Researcher: A methionine sits at the end of a strand in our target, the cell shape determination protein CcmA from Bacteria division WOR-3. How does the 94-residue minibinder meet the site around it?

Target: MNKDDKIDSVIGKSTTIHGDVKVNGSIKVDGKVEGNVTSKESALIGKESTVKGNISCRSAVVGGKVQGNINAQDVIEFQSGAEMYGDVVCKGLIVEKGVFFEGNCRMSQETKESNK

Starting binder: MIKIKSAYASKAELKTPDGINLILIILLGSYWVQEKRPDGSQNFLIAPSLERMVELIKKYASDDLDREEIYSKFRELARFKAKSDADKVRIFNV

Predicted structure:
């Protein structure tokens, strides 16, 4: 959940991807993805972006719309204006006022402290 | 770490006819239901309306429920505004 994470990939606002996106580092999505997004680190879903599919990541910050499931190893944060339709799995959930959320959040039992 | 299960926010408790314990909470203008499972894991159901919440409970927790009791308890919670109307909610499992 460190907002200083280095962004390795950016999907711009004018971009629509039909297919799966896999990155080894963190990714910022500002456009549209119809498919699954897999990041080994952070997935940042921008305020005007849409992801239709599943997201797998270490941590996520969601400002846009996600239709599908998010599987995070650590923390998911939903910022004001975000829309979530589906299920999430995480160790921590942060939800701001002004988030539209319909679904289930299953909290992981296991908390394995990573470094820091 | 901040954990919602230890918060003193306004809440209602309900046991379904098939024995599932539910904690009903209104947070951030939405309906929240916490289900504590026998294995110690927890689910949080979140929905924008009572009708959608009933459907989530049926899907994830119990299909043997009294919808009028659920409606009644949430309506009581809505009238009972607590000073804990936060701008953000943080939930972490222990």
């Amino acid at each position: 959940m460190n907002k200083d994470d280095k962004i390795d990939s950016v999907i711009g606002k004018s971009t629509t991807i039909h297919g799966d996106v896999k990155v080894n580092g963190s990714i910022k999505v500002d456009g549209k993805v119809e498919g699954n997004v897999t990041s080994k680190e952070s997935a940042l879903i921008g305020k005007e972006s849409t992801v239709k599919g599943n997201i797998s990541c270490r941590s996520a910050v969601v400002g846009g719309k996600v239709q599908g499931n998010i599987n995070a190893q650590d923390v998911i944060e939903f910022q004001s204006g975000a829309e979530m339709y589906g299920d999430v799995v995480c160790k921590g959930l942060i939800v701001e006022k002004g988030v539209f959320f319909e679904g289930n959040c299953r909290m992981s039992q296991e908390t394995k402290e990573s470094n820091k | 770490m901040i954990k919602i299960k230890s918060a003193y926010a306004s809440k209602a408790e309900l046991k379904t006819p098939d024995g599932i314990n539910l904690i009903l909470i209104i947070l951030l203008g939405s309906y929240w239901v916490q289900e504590k499972r026998p294995d110690g894991s927890q689910n949080f159901l979140i929905a924008p309306s009572l009708e959608r919440m009933v459907e989530l409970i049926k899907k994830y927790a119990s299909d043997d429920l009294d919808r009028e009791e659920i409606y009644s308890k949430f309506r009581e919670l809505a009238r009972f505004k607590a000073k804990s109307d936060a701008d953000k909610v943080r939930i972490f499992n222990v």

Modeller: Binder residues 42 to 46 pair backbone to backbone with target Gly103 to Met107, and binder residues 87 to 93 pair with target Lys91 to Lys97. Both stretches touch that methionine, Met107. All structures and binding effects here are computed estimates that experiments would have to confirm. Each trial edits the parent, meaning the best binder so far.

Researcher: Does the binder lose affinity with Leu28 to Ile, Ala47 to Arg and Tyr60 to Asn?

Modeller: Yes, much of the predicted affinity is lost. In the parent, Leu28 rests against target Val95 and Lys97, Ala47 grazes target Phe101, and Tyr60 hydrogen-bonds to target Asp87. The variant has no reliable pose, and no single edit can be blamed.

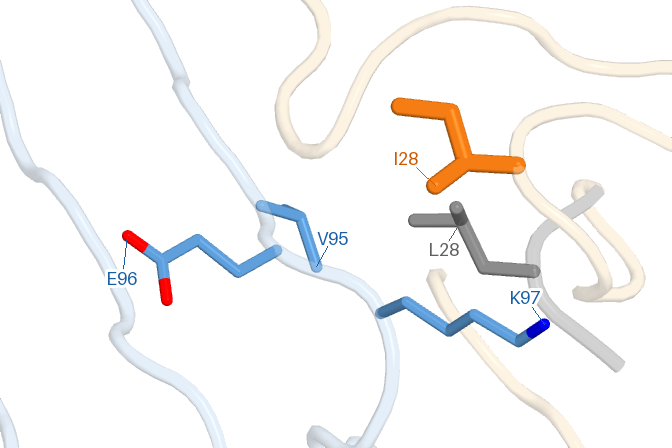
Leu28 to Ile, overlaid on the parent's pose, with the old side chain gray, the new one orange, and target Val95, Glu96 and Lys97 blue. Only one of the repeated predictions is pictured each time, with dashes for its possible hydrogen bonds; the description keeps to bonds found in a majority of the models.

Researcher: Which way does affinity move with Leu45 to His and Val89 to Leu?

Modeller: Sharply downward, in the prediction. Leu45 lies against target Asn104, and Val89 pairs its backbone with target Val95. Either edit might disturb strand pairing, but the variant's placement is too uncertain to tell.

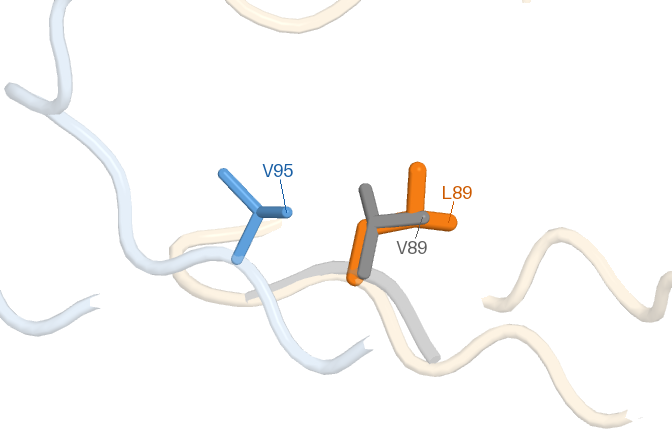
Val89 to Leu, beside target Val95.

Researcher: Does Leu28 to Ser cost any binding?

Modeller: Yes, a great deal of predicted binding. Leucine covers target Val95 and Lys97, whereas serine only brushes the lysine. This loop position probably needs nonpolar bulk, and a new salt bridge from binder Lys88 to target Glu77 does not compensate.

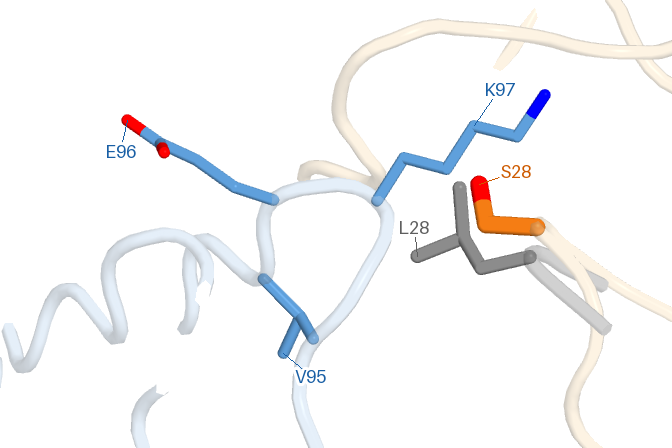
Leu28 to Ser, with target Val95, Glu96 and Lys97.

Researcher: Do Asp39 to Leu, Leu56 to Trp and Ile91 to Asp enhance affinity over the parent?

Modeller: No, predicted affinity is greatly diminished, with no dependable pose. Asp39 has no steady contact, but Leu56 sits against target Gly103, and Ile91 against target Leu93 and Met107. Tryptophan could crowd the first spot, and aspartate would bring charge into the oily second one.

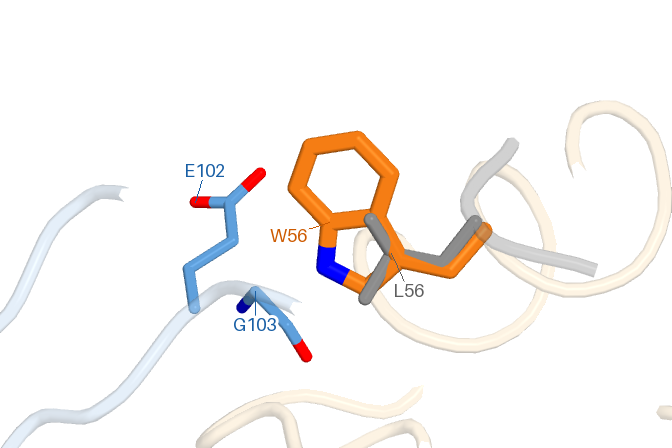
Leu56 to Trp, overlaid on the parent's pose, with target Glu102 and Gly103.

Researcher: Does Phe44 to Val weaken the hold on the target?

Modeller: Yes, the modelled hold is much reduced. Valine keeps the backbone bond to target Cys105 but no longer reaches target Met107, and binder Asn93 loses its bond to target Ser108. A short side chain that branches near the backbone may fit poorly here.

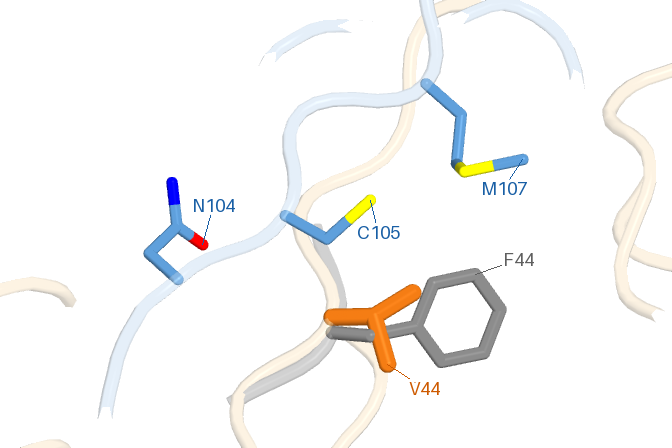
Phe44 to Val, with target Asn104, Cys105 and Met107.

Researcher: Does the Pro48 to Tyr variant lose affinity?

Modeller: Yes, the predicted loss is large, and no trustworthy pose remains. Pro48 nestles against target Phe100 and Glu102, just past a pairing strand. Its compact, rigid ring may shape that loop in a way tyrosine cannot.

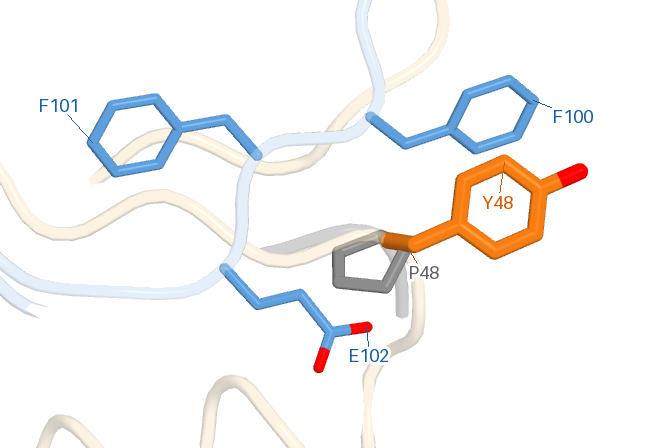
Pro48 to Tyr, with target Phe100, Phe101 and Glu102.

Researcher: Where does affinity go with Phe44 to Tyr, Tyr60 to Pro and Asn93 to Gly?

Modeller: Far downward, as computed. Tyr44 keeps phenylalanine's contacts. Pro60 gives up target Asp87 and Asn104 and may distort its own helix. Gly93 still pairs with target Lys91 but loses the bonds to the target backbone at Met107 and Ser108. These last two edits are the likelier causes.

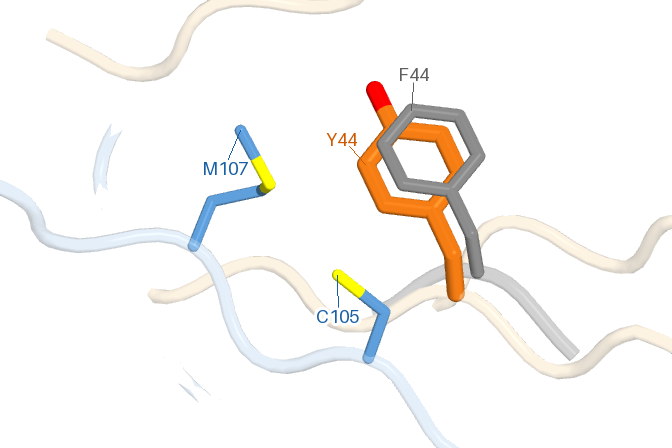
Phe44 to Tyr, with target Cys105 and Met107.

Researcher: Do Ser41 to Leu, Phe44 to Tyr and Val94 to Tyr cost anything?

Modeller: No, predicted binding holds about level, and the parent stays. Leu41 settles against target Gln109, Tyr44 still meets target Met107, and Tyr94 finds no steady partner, while contacts with target Ile94 and Ser108 drop away elsewhere. Tyrosine thus seems tolerable at position 44.

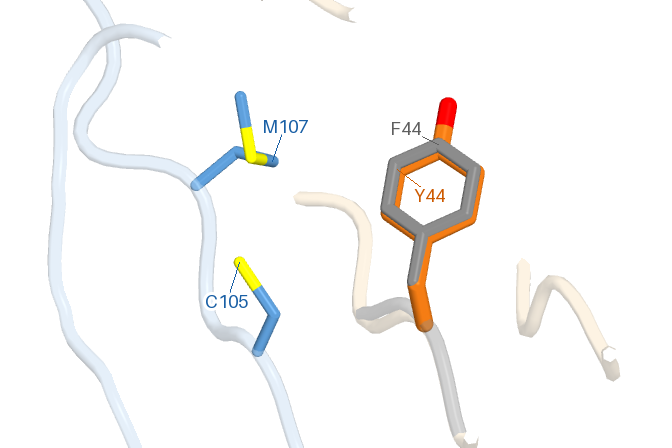
Phe44 to Tyr, beside target Cys105 and Met107.

Researcher: Is affinity enhanced by Asp39 to Tyr with Gln42 to Ser?

Modeller: No, it is predicted to be comparable, so neither edit is kept. Tyr39 makes no steady contact. Gln42 pairs its backbone with target Met107, whereas serine only skims that stretch.

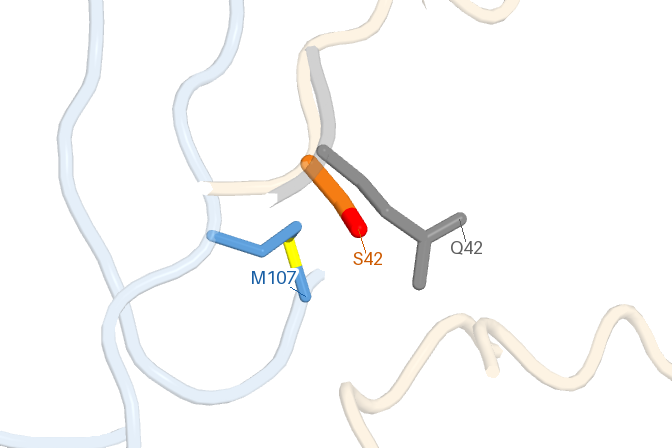
Gln42 to Ser, beside target Met107.

Researcher: Does Ala47 to Leu loosen the hold?

Modeller: Yes, the predicted hold is far weaker. Alanine only just reaches target Phe101, but a light contact need not mean spare room. Leucine may crowd the end of the pairing strand, though there is no reliable pose to show it.

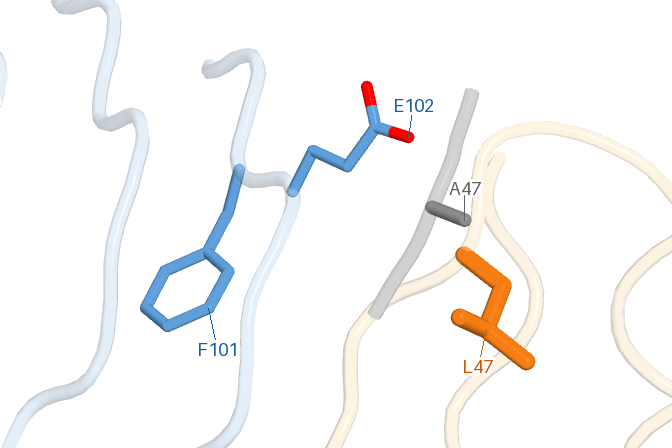
Ala47 to Leu, with target Phe101 and Glu102.

Researcher: Is affinity lost with Arg52 to Leu and Phe92 to Ser?

Modeller: Yes, heavily, in a prediction that leaves the pose unresolved. Leucine cannot replace the salt bridge from Arg52 to target Glu102, and serine lacks the ring that lies against target Val75, Gly92 and Ile94. The two effects cannot be separated here.

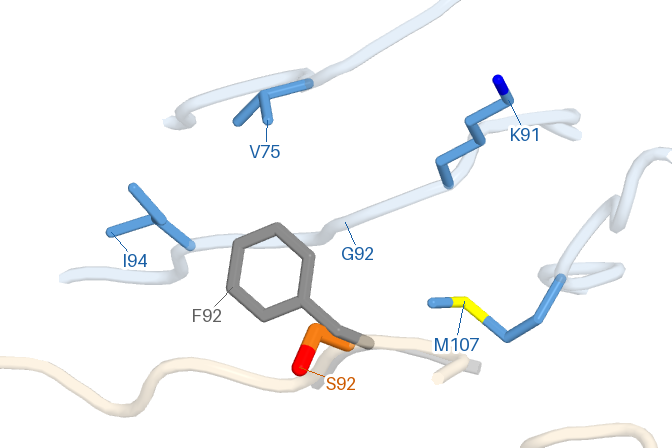
Phe92 to Ser, with target Val75, Lys91, Gly92, Ile94 and Met107.

Researcher: Which direction does affinity take with Asp39 to Tyr alone?

Modeller: Upward, by prediction, and this becomes the parent. Tyr39 merely brushes target Gln109, binder Val94 gains a hydrogen bond to that residue, and other contacts come and go, so the contacts explain little. The comparison does suggest that Ser42 cancelled this benefit earlier.

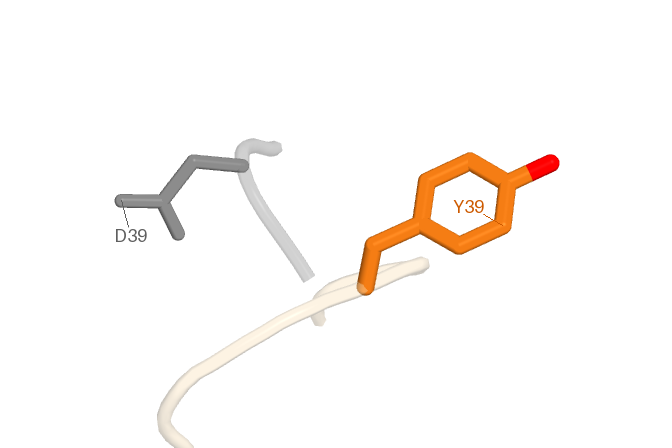
Asp39 to Tyr, with the old binder overlaid on the new pose and no target residue near enough to draw.

Researcher: Is there a cost to Glu13 to Thr with Phe44 to Leu?

Modeller: No, predicted binding improves, and both carry forward. Position 13 has no steady target contact before or after. Leu44 loses the packing against target Met107, but keeps the backbone bond to target Cys105 and adds one to target Asn104. Binder Ile2 now meets the methionine. Leucine may let the strands settle differently, though neither edit is isolated.

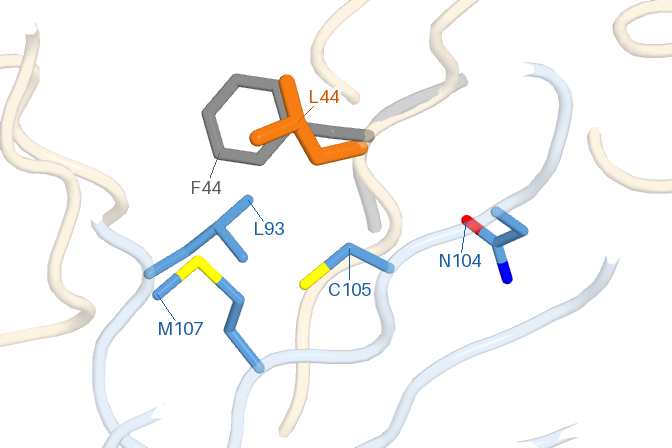
Phe44 to Leu, with target Leu93, Asn104, Cys105 and Met107.

Researcher: Do Ile46 to Val, Leu56 to Met and Val89 to Thr improve on this parent's affinity?

Modeller: No, computed affinity is much diminished, without a credible pose. Ile46 leans on target Phe101 and pairs with target Gly103, which Leu56 also covers, while Val89 pairs with target Val95. Even conservative edits may together upset such a close fit.

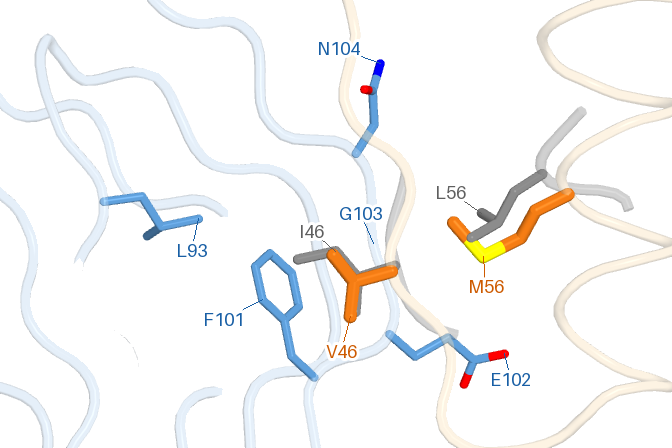
Ile46 to Val and Leu56 to Met, with target Leu93 and Phe101 to Asn104.

Researcher: Do Leu22 to Met, Gln42 to Tyr and Phe92 to Lys reduce the hold?

Modeller: No, the predicted hold becomes firmer, and all three join the parent. Met22 has no steady target contact, and Tyr42 preserves the backbone pairing with target Met107. Phe92 touches the target only lightly in this parent, as does its replacement. Binder Leu44 gains packing against the methionine, which may help, although binder Arg37 approaches the similarly charged target Arg106. No one edit can take the credit.

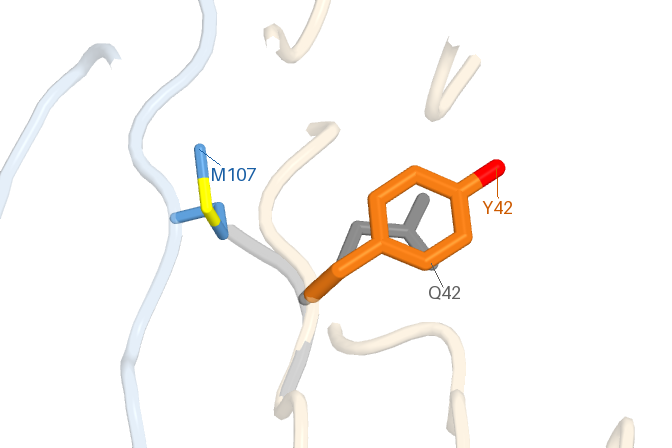
Gln42 to Tyr, beside target Met107.

Researcher: Does the binder lose affinity with Ala47 to Glu, Leu56 to Ile and Ile91 to Arg?

Modeller: Yes, predicted affinity falls steeply, and the pose is uncertain. Arginine would put charge where Ile91 meets the nonpolar target Leu93 and Met107. A larger residue near target Phe101, or different branching over target Gly103, could also contribute.

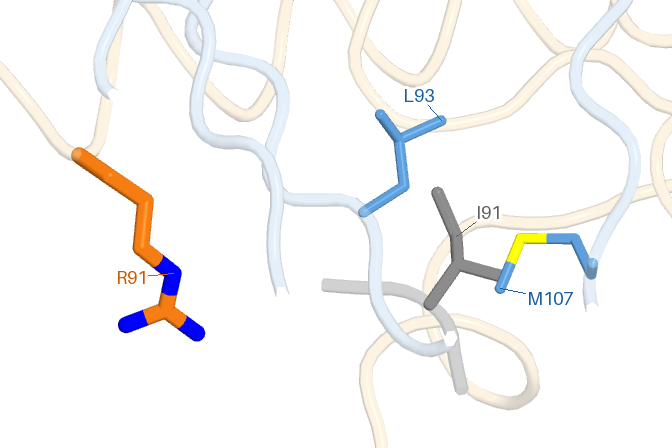
Ile91 to Arg, overlaid on the parent's pose, with target Leu93 and Met107.

Researcher: Which way does Leu56 to Ala move affinity?

Modeller: Far downward, as modelled. The binder shifts, so Ala56 meets target Phe100 instead of Gly103, and binder Tyr42 loses its pairing with target Met107. Glycine has no side chain, so leucine plausibly fills the space above it and steadies the pose.

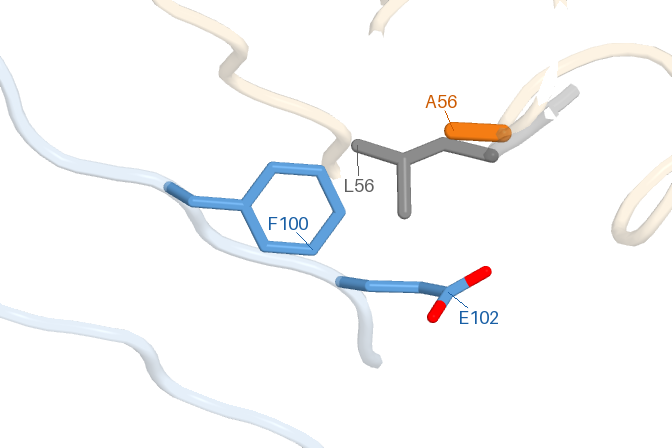
Leu56 to Ala, with the old binder overlaid on the new pose, near target Phe100 and Glu102.

Researcher: Does Gly40 to Ala cost any binding?

Modeller: Yes, predicted binding drops. Glycine's light contacts with target Met107 and Gln109 disappear, binder Asn43 loses its hydrogen bond to target Arg106, and binder Leu44 leaves the methionine. The backbone may need glycine's flexibility here.

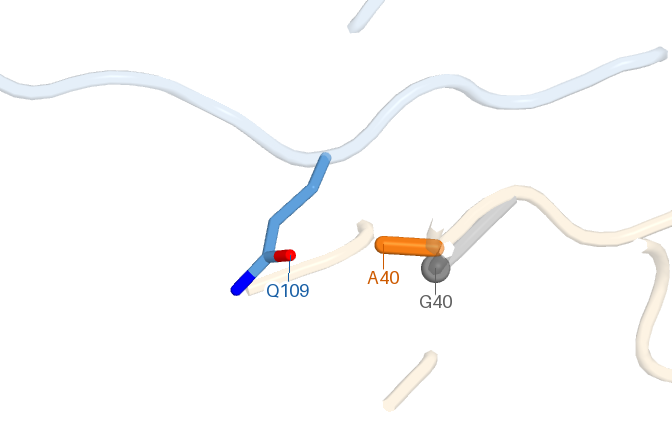
Gly40 to Ala, near target Gln109.

Researcher: Do Ile2 to Leu, Asp87 to Asn and Val89 to Tyr enhance the binder's affinity?

Modeller: No, predicted affinity is diminished. Leu2 still meets target Met107, and Asn87 and Tyr89 keep their backbone bonds to target Lys97 and Val95. Binder Leu44 loses its contact with the methionine, but the contacts do not reveal which edit is responsible.

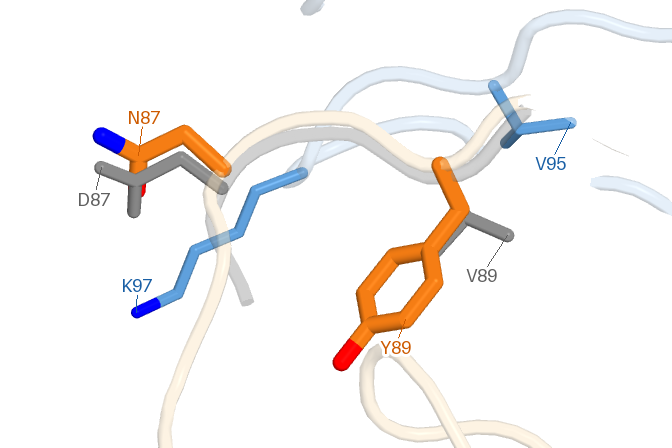
Binder Asp87 to Asn and Val89 to Tyr, with target Val95 and Lys97.

Researcher: Which design is best overall?

Modeller: The one carrying Glu13 to Thr, Leu22 to Met, Asp39 to Tyr, Gln42 to Tyr, Phe44 to Leu and Phe92 to Lys. It is predicted to bind far better than the start, with a confidently modelled interface.

Final binder: MIKIKSAYASKATLKTPDGINMILIILLGSYWVQEKRPYGSYNLLIAPSLERMVELIKKYASDDLDREEIYSKFRELARFKAKSDADKVRIKNV

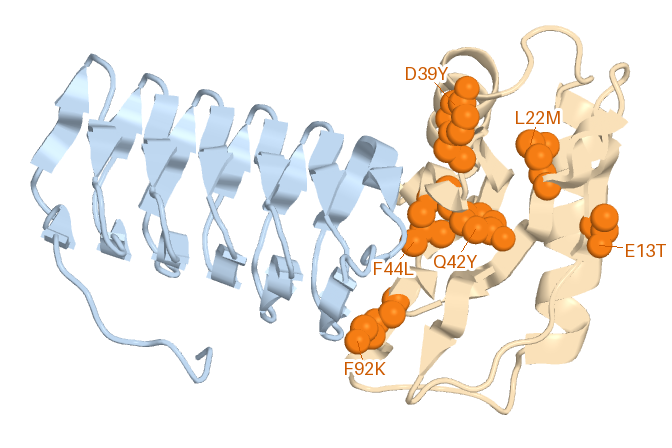
The final complex, with the target pale blue, the binder pale orange, and side chains that differ from the start as orange spheres.

Researcher: What does this target want from a binder?

Modeller: The predictions favor two strands paired with the target's backbone, supported by well-fitted nonpolar side chains. Binder Ile2, Leu44 and Ile91 gather around target Met107, Ile46 meets target Phe101, Leu56 covers target Gly103, and Leu28 lies against target Val95 and Lys97. The favored design also keeps polar links from binder Arg52 to target Glu102, Tyr60 to target Asp87, and Asn93 to the target backbone, although no trial isolates them.

They also favor compact residues around the first pairing strand: Gly40, Ala47 and Pro48. They argue against enlarging those, against serine at 28, valine at 44 or alanine at 56, and, less certainly, against charge at 91. The predicted gains come with edits that leave the central strand pairing intact.